User: How does this starting nanobody sit on its target, a tyrosine-specific protein phosphatase domain-containing protein from Streptomycetaceae?

Target: MGAELRLDAHPVTSWLLLGAAPDSTRAVDELLGLGVTHVLDCRTPRPMPPPAAICSGLVWCSAPTEDDGASRGTDWYSACLAFAERAAREENARLYVHCAAGVNRSPAAAYTILRSRGWTASAARSRILACRAQARPRYFEDAEQCLVELGLVEQERA

Starting design: QVQLVESGGGLVQAGGSLRLSCAASGNDSDLSVMGWYRQTPGSQRELVATILRSPTRPAGNTNYVDSVKGRFTISGDNAKNTVYLQMSSLKPEDTAVYYCNLKEFNYDVFRSDNYWGQGTQVTVSS

Computed backbone of the complex, before any changes:
């Protein structure tokens, strides 16, 4: 019996949520009930959005990346940032960032988005890890290095 | 085709001021980072100042190299698609070619596009 799993998600800010894939109708309904309007899906291979999400008109962006320990590259982080800015064009937009389990890839995207909004590295890290106990900083240094390369933040002294 | 036109360089005495402008055209992106890098002969280009630009939010994060903090100010004018670098308290060490840079980000494309101006000389005499 495939039980309808509940949404595994946590708010990070009033406009940003982070979690696991919403792989059931119940999970999608919970996202809608939380006022989520935009979804950034970091999974690979690129899965189809759930039918309920399509029918409800959630704006869905696929930004696939591997959870392989390697650098995501500046192009992946810039795509995450661009979608977050596209969402910010809508009044009352609320962005949900997810991968499969919400452990490594989507926390990196969330970290990057917060940094682009003026959060310090330590504040962004602390907020994400406190809000979602499962989240891990596996790619936070990668994200930071890519943000330095993009000119968004300064290289910290060693 | 993206074009970046720099202006405002020149010769100035130490302690003086200059304002650099970079007007962009042909760009169309959800988000961009614009700014200035500088280069002296035999060296790599060095970040001077950058500003995050979005059509939907006021001027975003700015970033400065330590040696110019408090002396240089970067700002943007979205209506003119132009970025300015106000340089004050100039020192001979600030002498370099200043290059405008534009990095564009679009959510449907897994590519950041990177564009450079032709450069404008700033010479600070003692």
């Amino acid at each position: 019996m495939g039980a309808e799993l509940r949404l595994d998600a946590h708010p990070v800010t009033s406009w940003l949520l982070l979690g696991a894939a919403p792989d059931s109708t119940r999970a999608v309904d919970e996202l809608l009930g939380l006022g989520v309007t935009h979804v950034l899906d970091c999974r690979t291979p690129r899965p189809m959005p759930p039918p309920a999400a399509i029918c409800s008109g959630l704006v869905w962006c696929s930004a696939p990346t591997e959870d392989d320990g390697a650098s995501r590259g500046t192009d992946w982080y810039s795509a995450c940032l661009a979608f977050a800015e596209r969402a910010a064009r809508e009044e009352n937009a609320r962005l949900y960032v997810h991968c499969a389990a919400g452990v490594n890839r989507s926390p990196a995207a969330a970290y990057t988005i917060l940094r682009s909004r003026g959060w310090t590295a330590s504040a962004a890290r602390s907020r994400i890890l406190a809000c979602r106990a499962q989240a891990r900083p596996r790619y936070f240094e990668d994200a930071e290095q890519c943000l330095v390369e993009l000119g968004l933040v300064e290289q910290e002294r060693a | 085709q993206v074009q970046l036109v720099e202006s405002g360089g020149g010769l100035v005495q130490a302690g003086g001021s200059l304002r650099l402008s970079c007007a962009a055209s042909g760009n169309d992106s959800d988000l961009s980072v614009m700014g200035w890098y500088r280069q002296t002969p035999g060296s790599q280009r060095e970040l001077v100042a950058t500003i995050l630009r979005s059509p939907t939010r006021p001027a975003g994060n700015t970033n400065y190299v330590d040696s110019v903090k408090g002396r240089f100010t970067i700002s943007g004018d979205n209506a003119k698609n132009t970025v300015y670098l106000q340089m004050s308290s100039l020192k001979p060490e600030d002498t370099a070619v200043y290059y405008c840079n534009l990095k564009e980000f679009n959510y449907d494309v897994f590519r950041s596009d990177n564009y450079w101006g032709q450069g404008t000389q700033v010479t600070v005499s003692s």

Advisor: CDR1 and CDR3 lie along the target helix bearing Asp75, Glu85, Arg86 and Arg89. CDR2 reaches Glu85, Arg117 and Leu152, while the framework meets the loop around Glu154. Numbering is sequential along each chain, with no antibody scheme. All structures and binding outcomes here are computed predictions, not measurements.

User: Does binding get worse or better with T50R in CDR2?

Advisor: Worse, the prediction says. The binder's Thr50 hydrogen-bonds to the backbone of the target's Gly151. With arginine, the complex cannot be modelled reliably, perhaps because a long, charged side chain fits poorly so near that backbone.

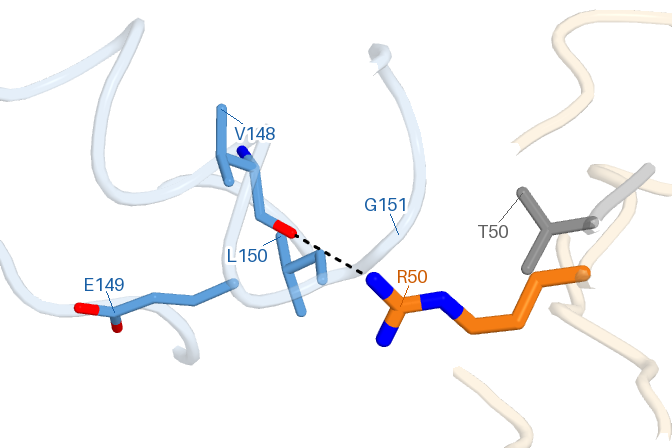
T50R beside the target's Leu150 and Gly151, with the old side chain gray, the new one orange and target residues blue. The close-ups each come from a single predicted structure, whose polar contacts are dashed; the discussion ignores those that don't recur across predictions.

User: I only have budget for variants that improve binding. Does R57K qualify?

Advisor: It doesn't; predicted binding is flat. Arg57 in CDR2 forms a salt bridge with the target's Glu85 but also lies against the like-charged Arg117. Lysine loses the bridge and keeps a positive charge near Arg117. Small contacts gained elsewhere may compensate.

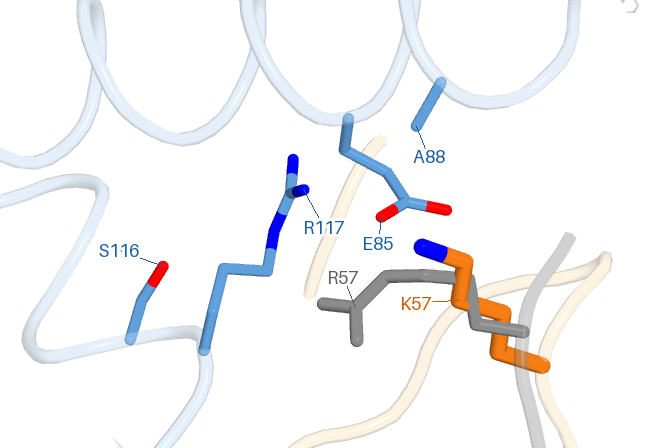
R57K with the target's Glu85 and Arg117.

User: Is T56Q likely to make the binder stickier?

Advisor: No, predicted binding is about unchanged. Thr56 in CDR2 rests against the target's Arg89. Glutamine keeps that contact and adds a hydrogen bond to the Glu85 backbone, with no evident benefit.

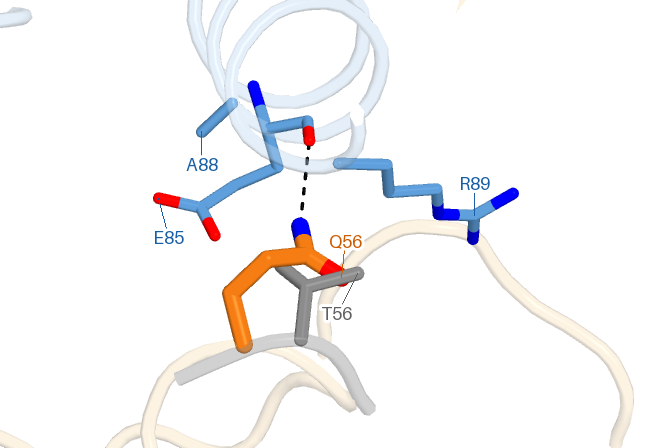
T56Q with the target's Glu85 and Arg89.

User: I'm thinking about R57N. Worth it?

Advisor: Probably, yes. A gain in binding is predicted, and this becomes the working design. Asparagine gives up the salt bridge to the target's Glu85 and only grazes Arg117, while the binder's Pro55 and Thr56 gain contacts with Glu85. Since lysine brings no gain, removing the positive charge beside Arg117 plausibly helps.

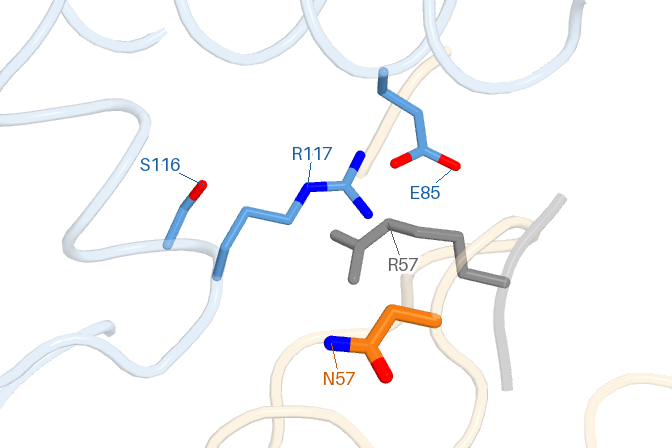
R57N with the target's Glu85, Ser116 and Arg117.

User: Which way does binding go with V33W in CDR1?

Advisor: Down, most likely, in the model. Val33 nestles against the target's Gly151 and Leu152. Tryptophan touches Leu150 and Leu152 instead, but the binder's Asp30 loses its salt bridge to Arg86, and Leu31 loses Leu81. The large ring seems to push CDR1 out of place.

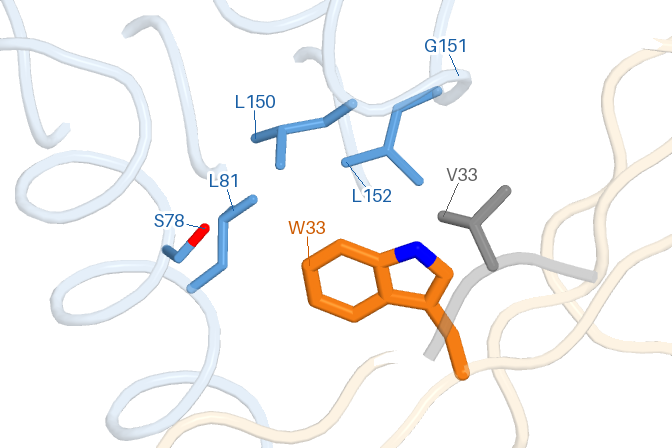
V33W with the target's Leu150, Gly151 and Leu152.

User: Does S54L earn a place in my budget?

Advisor: No; predicted binding drops sharply. Ser54 in CDR2 hydrogen-bonds to the target's Glu85. Leucine still touches that residue but offers its carboxylate no polar partner, a likely cause of the loss. The binder's Leu31 also loses contact with Glu85.

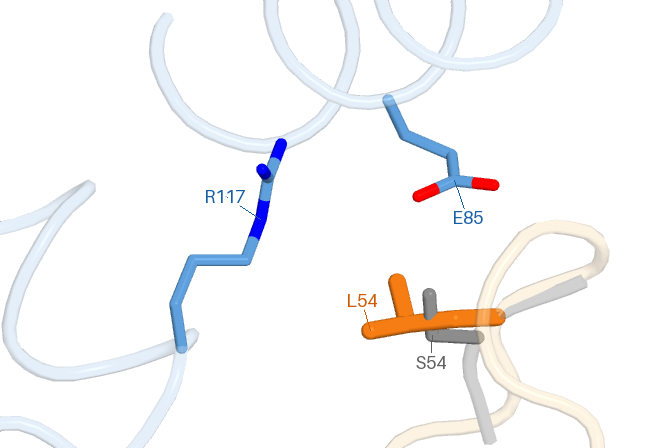
S54L with the target's Glu85 and Arg117.

User: Would D30S with F105Y make it stickier?

Advisor: No, it is predicted to be far less sticky. Asp30 in CDR1 forms salt bridges with the target's Arg86 and Arg89, and Phe105 in CDR3 lies against Ser78, Leu150 and Leu152. The variant yields no dependable model of the complex. Losing the charge or placing a hydroxyl among leucines could each hurt, but their effects can't be separated.

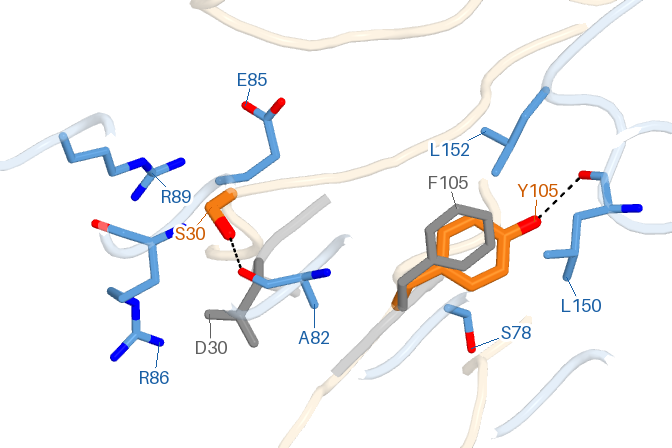
D30S and F105Y with the target's Arg86, Arg89, Leu150 and Leu152.

User: Is D108A in CDR3 worth trying?

Advisor: Not for binding; little change is expected. Asp108 only brushes the target's Arg86, and alanine makes no lasting contact, so the position appears peripheral.

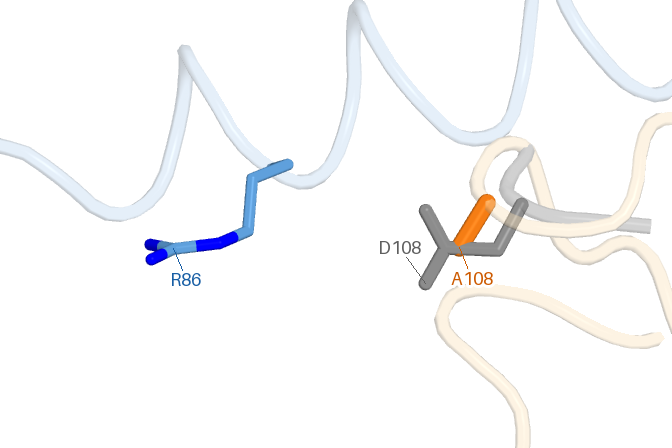
D108A with the target's Arg86.

User: Is binding better or worse with T56L?

Advisor: Much worse, by prediction. In the working design, Thr56 hydrogen-bonds to the target's Glu85 and Arg117 and touches Ala88 and Arg89. Leucine leaves the binder without a trustworthy placement. Glutamine is tolerated in the starting design, so the trouble may be branched, greasy bulk among charged residues.

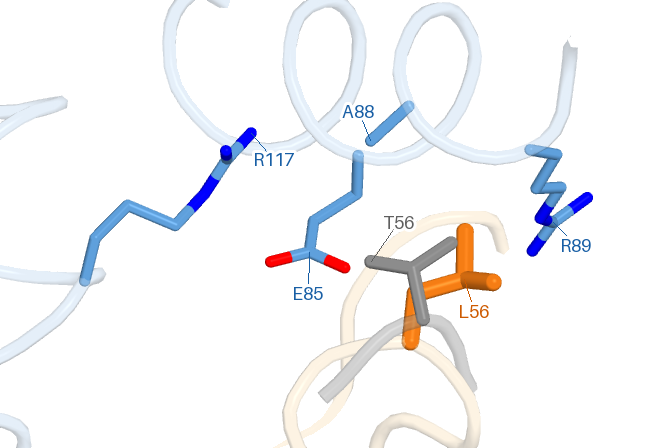
T56L with the target's Glu85, Ala88, Arg89 and Arg117.

User: Does F105P qualify as an improvement?

Advisor: It doesn't; predicted binding falls steeply. Phe105 covers the target's Ser78, Leu150 and Leu152, and with proline no convincing arrangement emerges. Proline removes the aromatic ring and constrains the CDR3 backbone, and either could be responsible.

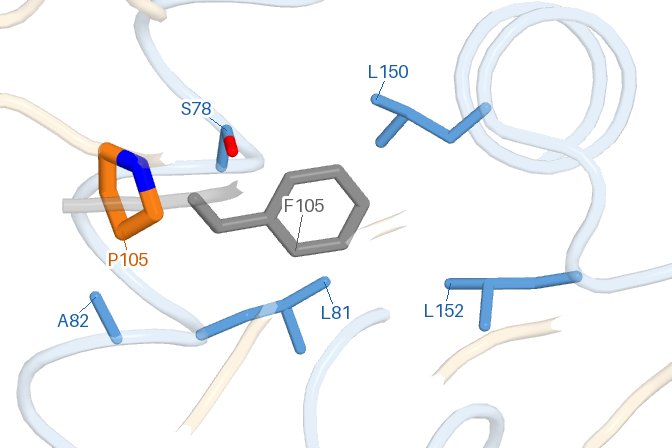
F105P with the target's Ser78, Leu150 and Leu152.

User: Is F110I likely to tighten binding?

Advisor: Yes, tighter binding is predicted, and it joins the working design. Phe110 in CDR3 touches the target's Ala63, Pro64 and Ala79. Isoleucine keeps both alanines and trades Pro64 for Asp75, while the binder's Ser112 gains a hydrogen bond to Asp75. The smaller hydrophobic side chain may let the loop seat better.

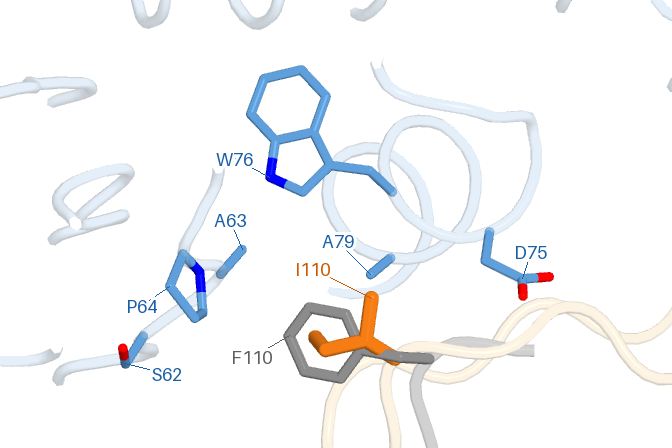
F110I with the target's Ala63, Pro64, Asp75 and Ala79.

User: What about P55D together with S112T? Worth it?

Advisor: Probably, yes. Binding is predicted to rise, and both carry forward. In CDR2, Pro55 simply leans on the target's Glu85, whereas aspartate hydrogen-bonds to it through the backbone and forms a salt bridge with Arg89. In CDR3, Thr112 keeps serine's bonds to the target's Asp75 and adds one to Ser78. Either substitution, or both, could account for the gain.

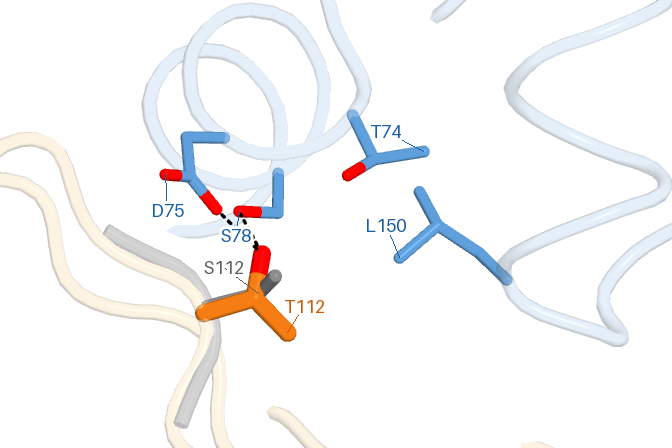
S112T with the target's Asp75 and Ser78.

User: Does binding get worse or better with T56A?

Advisor: Most likely neither, according to the model. Alanine loses threonine's hydrogen bonds, apart from a backbone bond to the target's Glu85, and rests against Arg117. The hydroxyl thus looks dispensable, suggesting that leucine's problem is its greasy bulk more than the missing bonds.

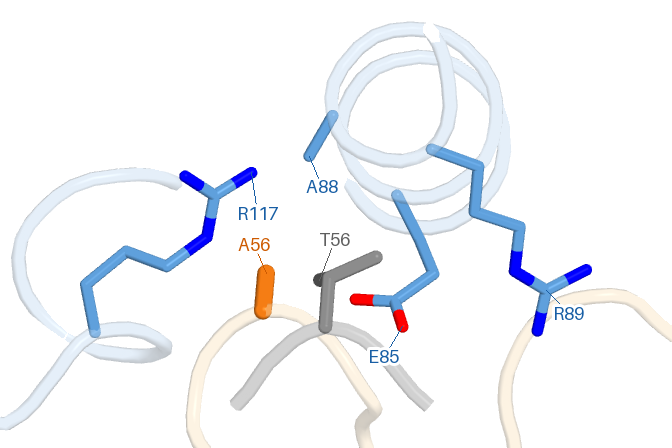
T56A with the target's Glu85, Arg89 and Arg117.

User: Should my budget cover D55K with D108R?

Advisor: No; predicted binding stays about level. Lys55 keeps the backbone bond to the target's Glu85 but replaces the Arg89 salt bridge with a like-charge pairing. Arg108, like the aspartate, makes no persistent contact. The contacts don't explain this tolerance, though it suggests the bridge is not essential.

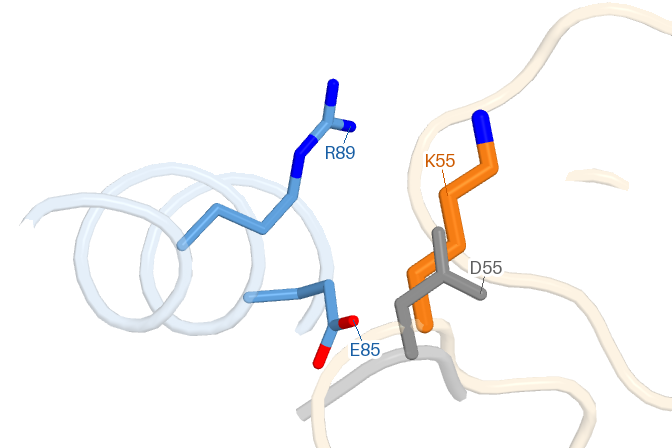
D55K with the target's Glu85 and Arg89.

User: Will D30G with L52E make the binder stickier?

Advisor: No, far weaker binding is predicted. Glycine loses Asp30's salt bridges to the target's Arg86 and Arg89. Glu52 in CDR2 still touches the target's Leu152, but puts a charge where leucine offers a hydrophobic surface. The binder's Thr56 and Asn61 also lose hydrogen bonds. Neither substitution can be blamed individually.

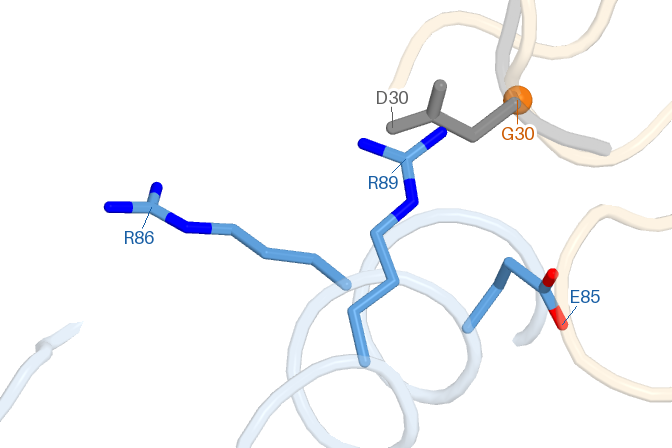
D30G with the target's Glu85, Arg86 and Arg89.

User: Which design comes out best overall?

Advisor: The one carrying P55D, R57N, F110I and S112T. It is predicted to bind far better than the start, with a confidently modelled interface.

Final design: QVQLVESGGGLVQAGGSLRLSCAASGNDSDLSVMGWYRQTPGSQRELVATILRSDTNPAGNTNYVDSVKGRFTISGDNAKNTVYLQMSSLKPEDTAVYYCNLKEFNYDVIRTDNYWGQGTQVTVSS

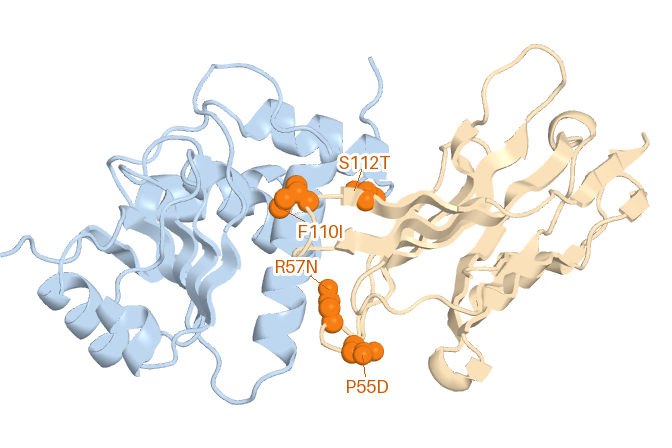
The whole final complex, with the target pale blue, the binder pale orange and side chains that differ from the start as orange spheres.

User: So what does this target want from a binder?

Advisor: The predictions favor hydrophobic cover for the target's Leu150 and Leu152, supplied by the binder's Phe105, a compact Val33 and Leu52. Near the target's Ala63 and Ala79, isoleucine is preferred to phenylalanine at binder position 110.

On the charged side, they favor small polar residues: Ser54 facing the target's Glu85, and a neutral Asn57 near Arg117. Asp30, paired with the target's Arg86 and Arg89, looks worth keeping, although it is only ever changed alongside another residue, as is Leu52. Likewise, Asp55 and Thr112 are supported only as a pair. Binder position 108 appears permissive, and 56 accepts threonine or alanine.

The predictions argue against arginine at binder position 50, tryptophan at 33, leucine at 54 or 56, proline at 105 and a positive charge at 57.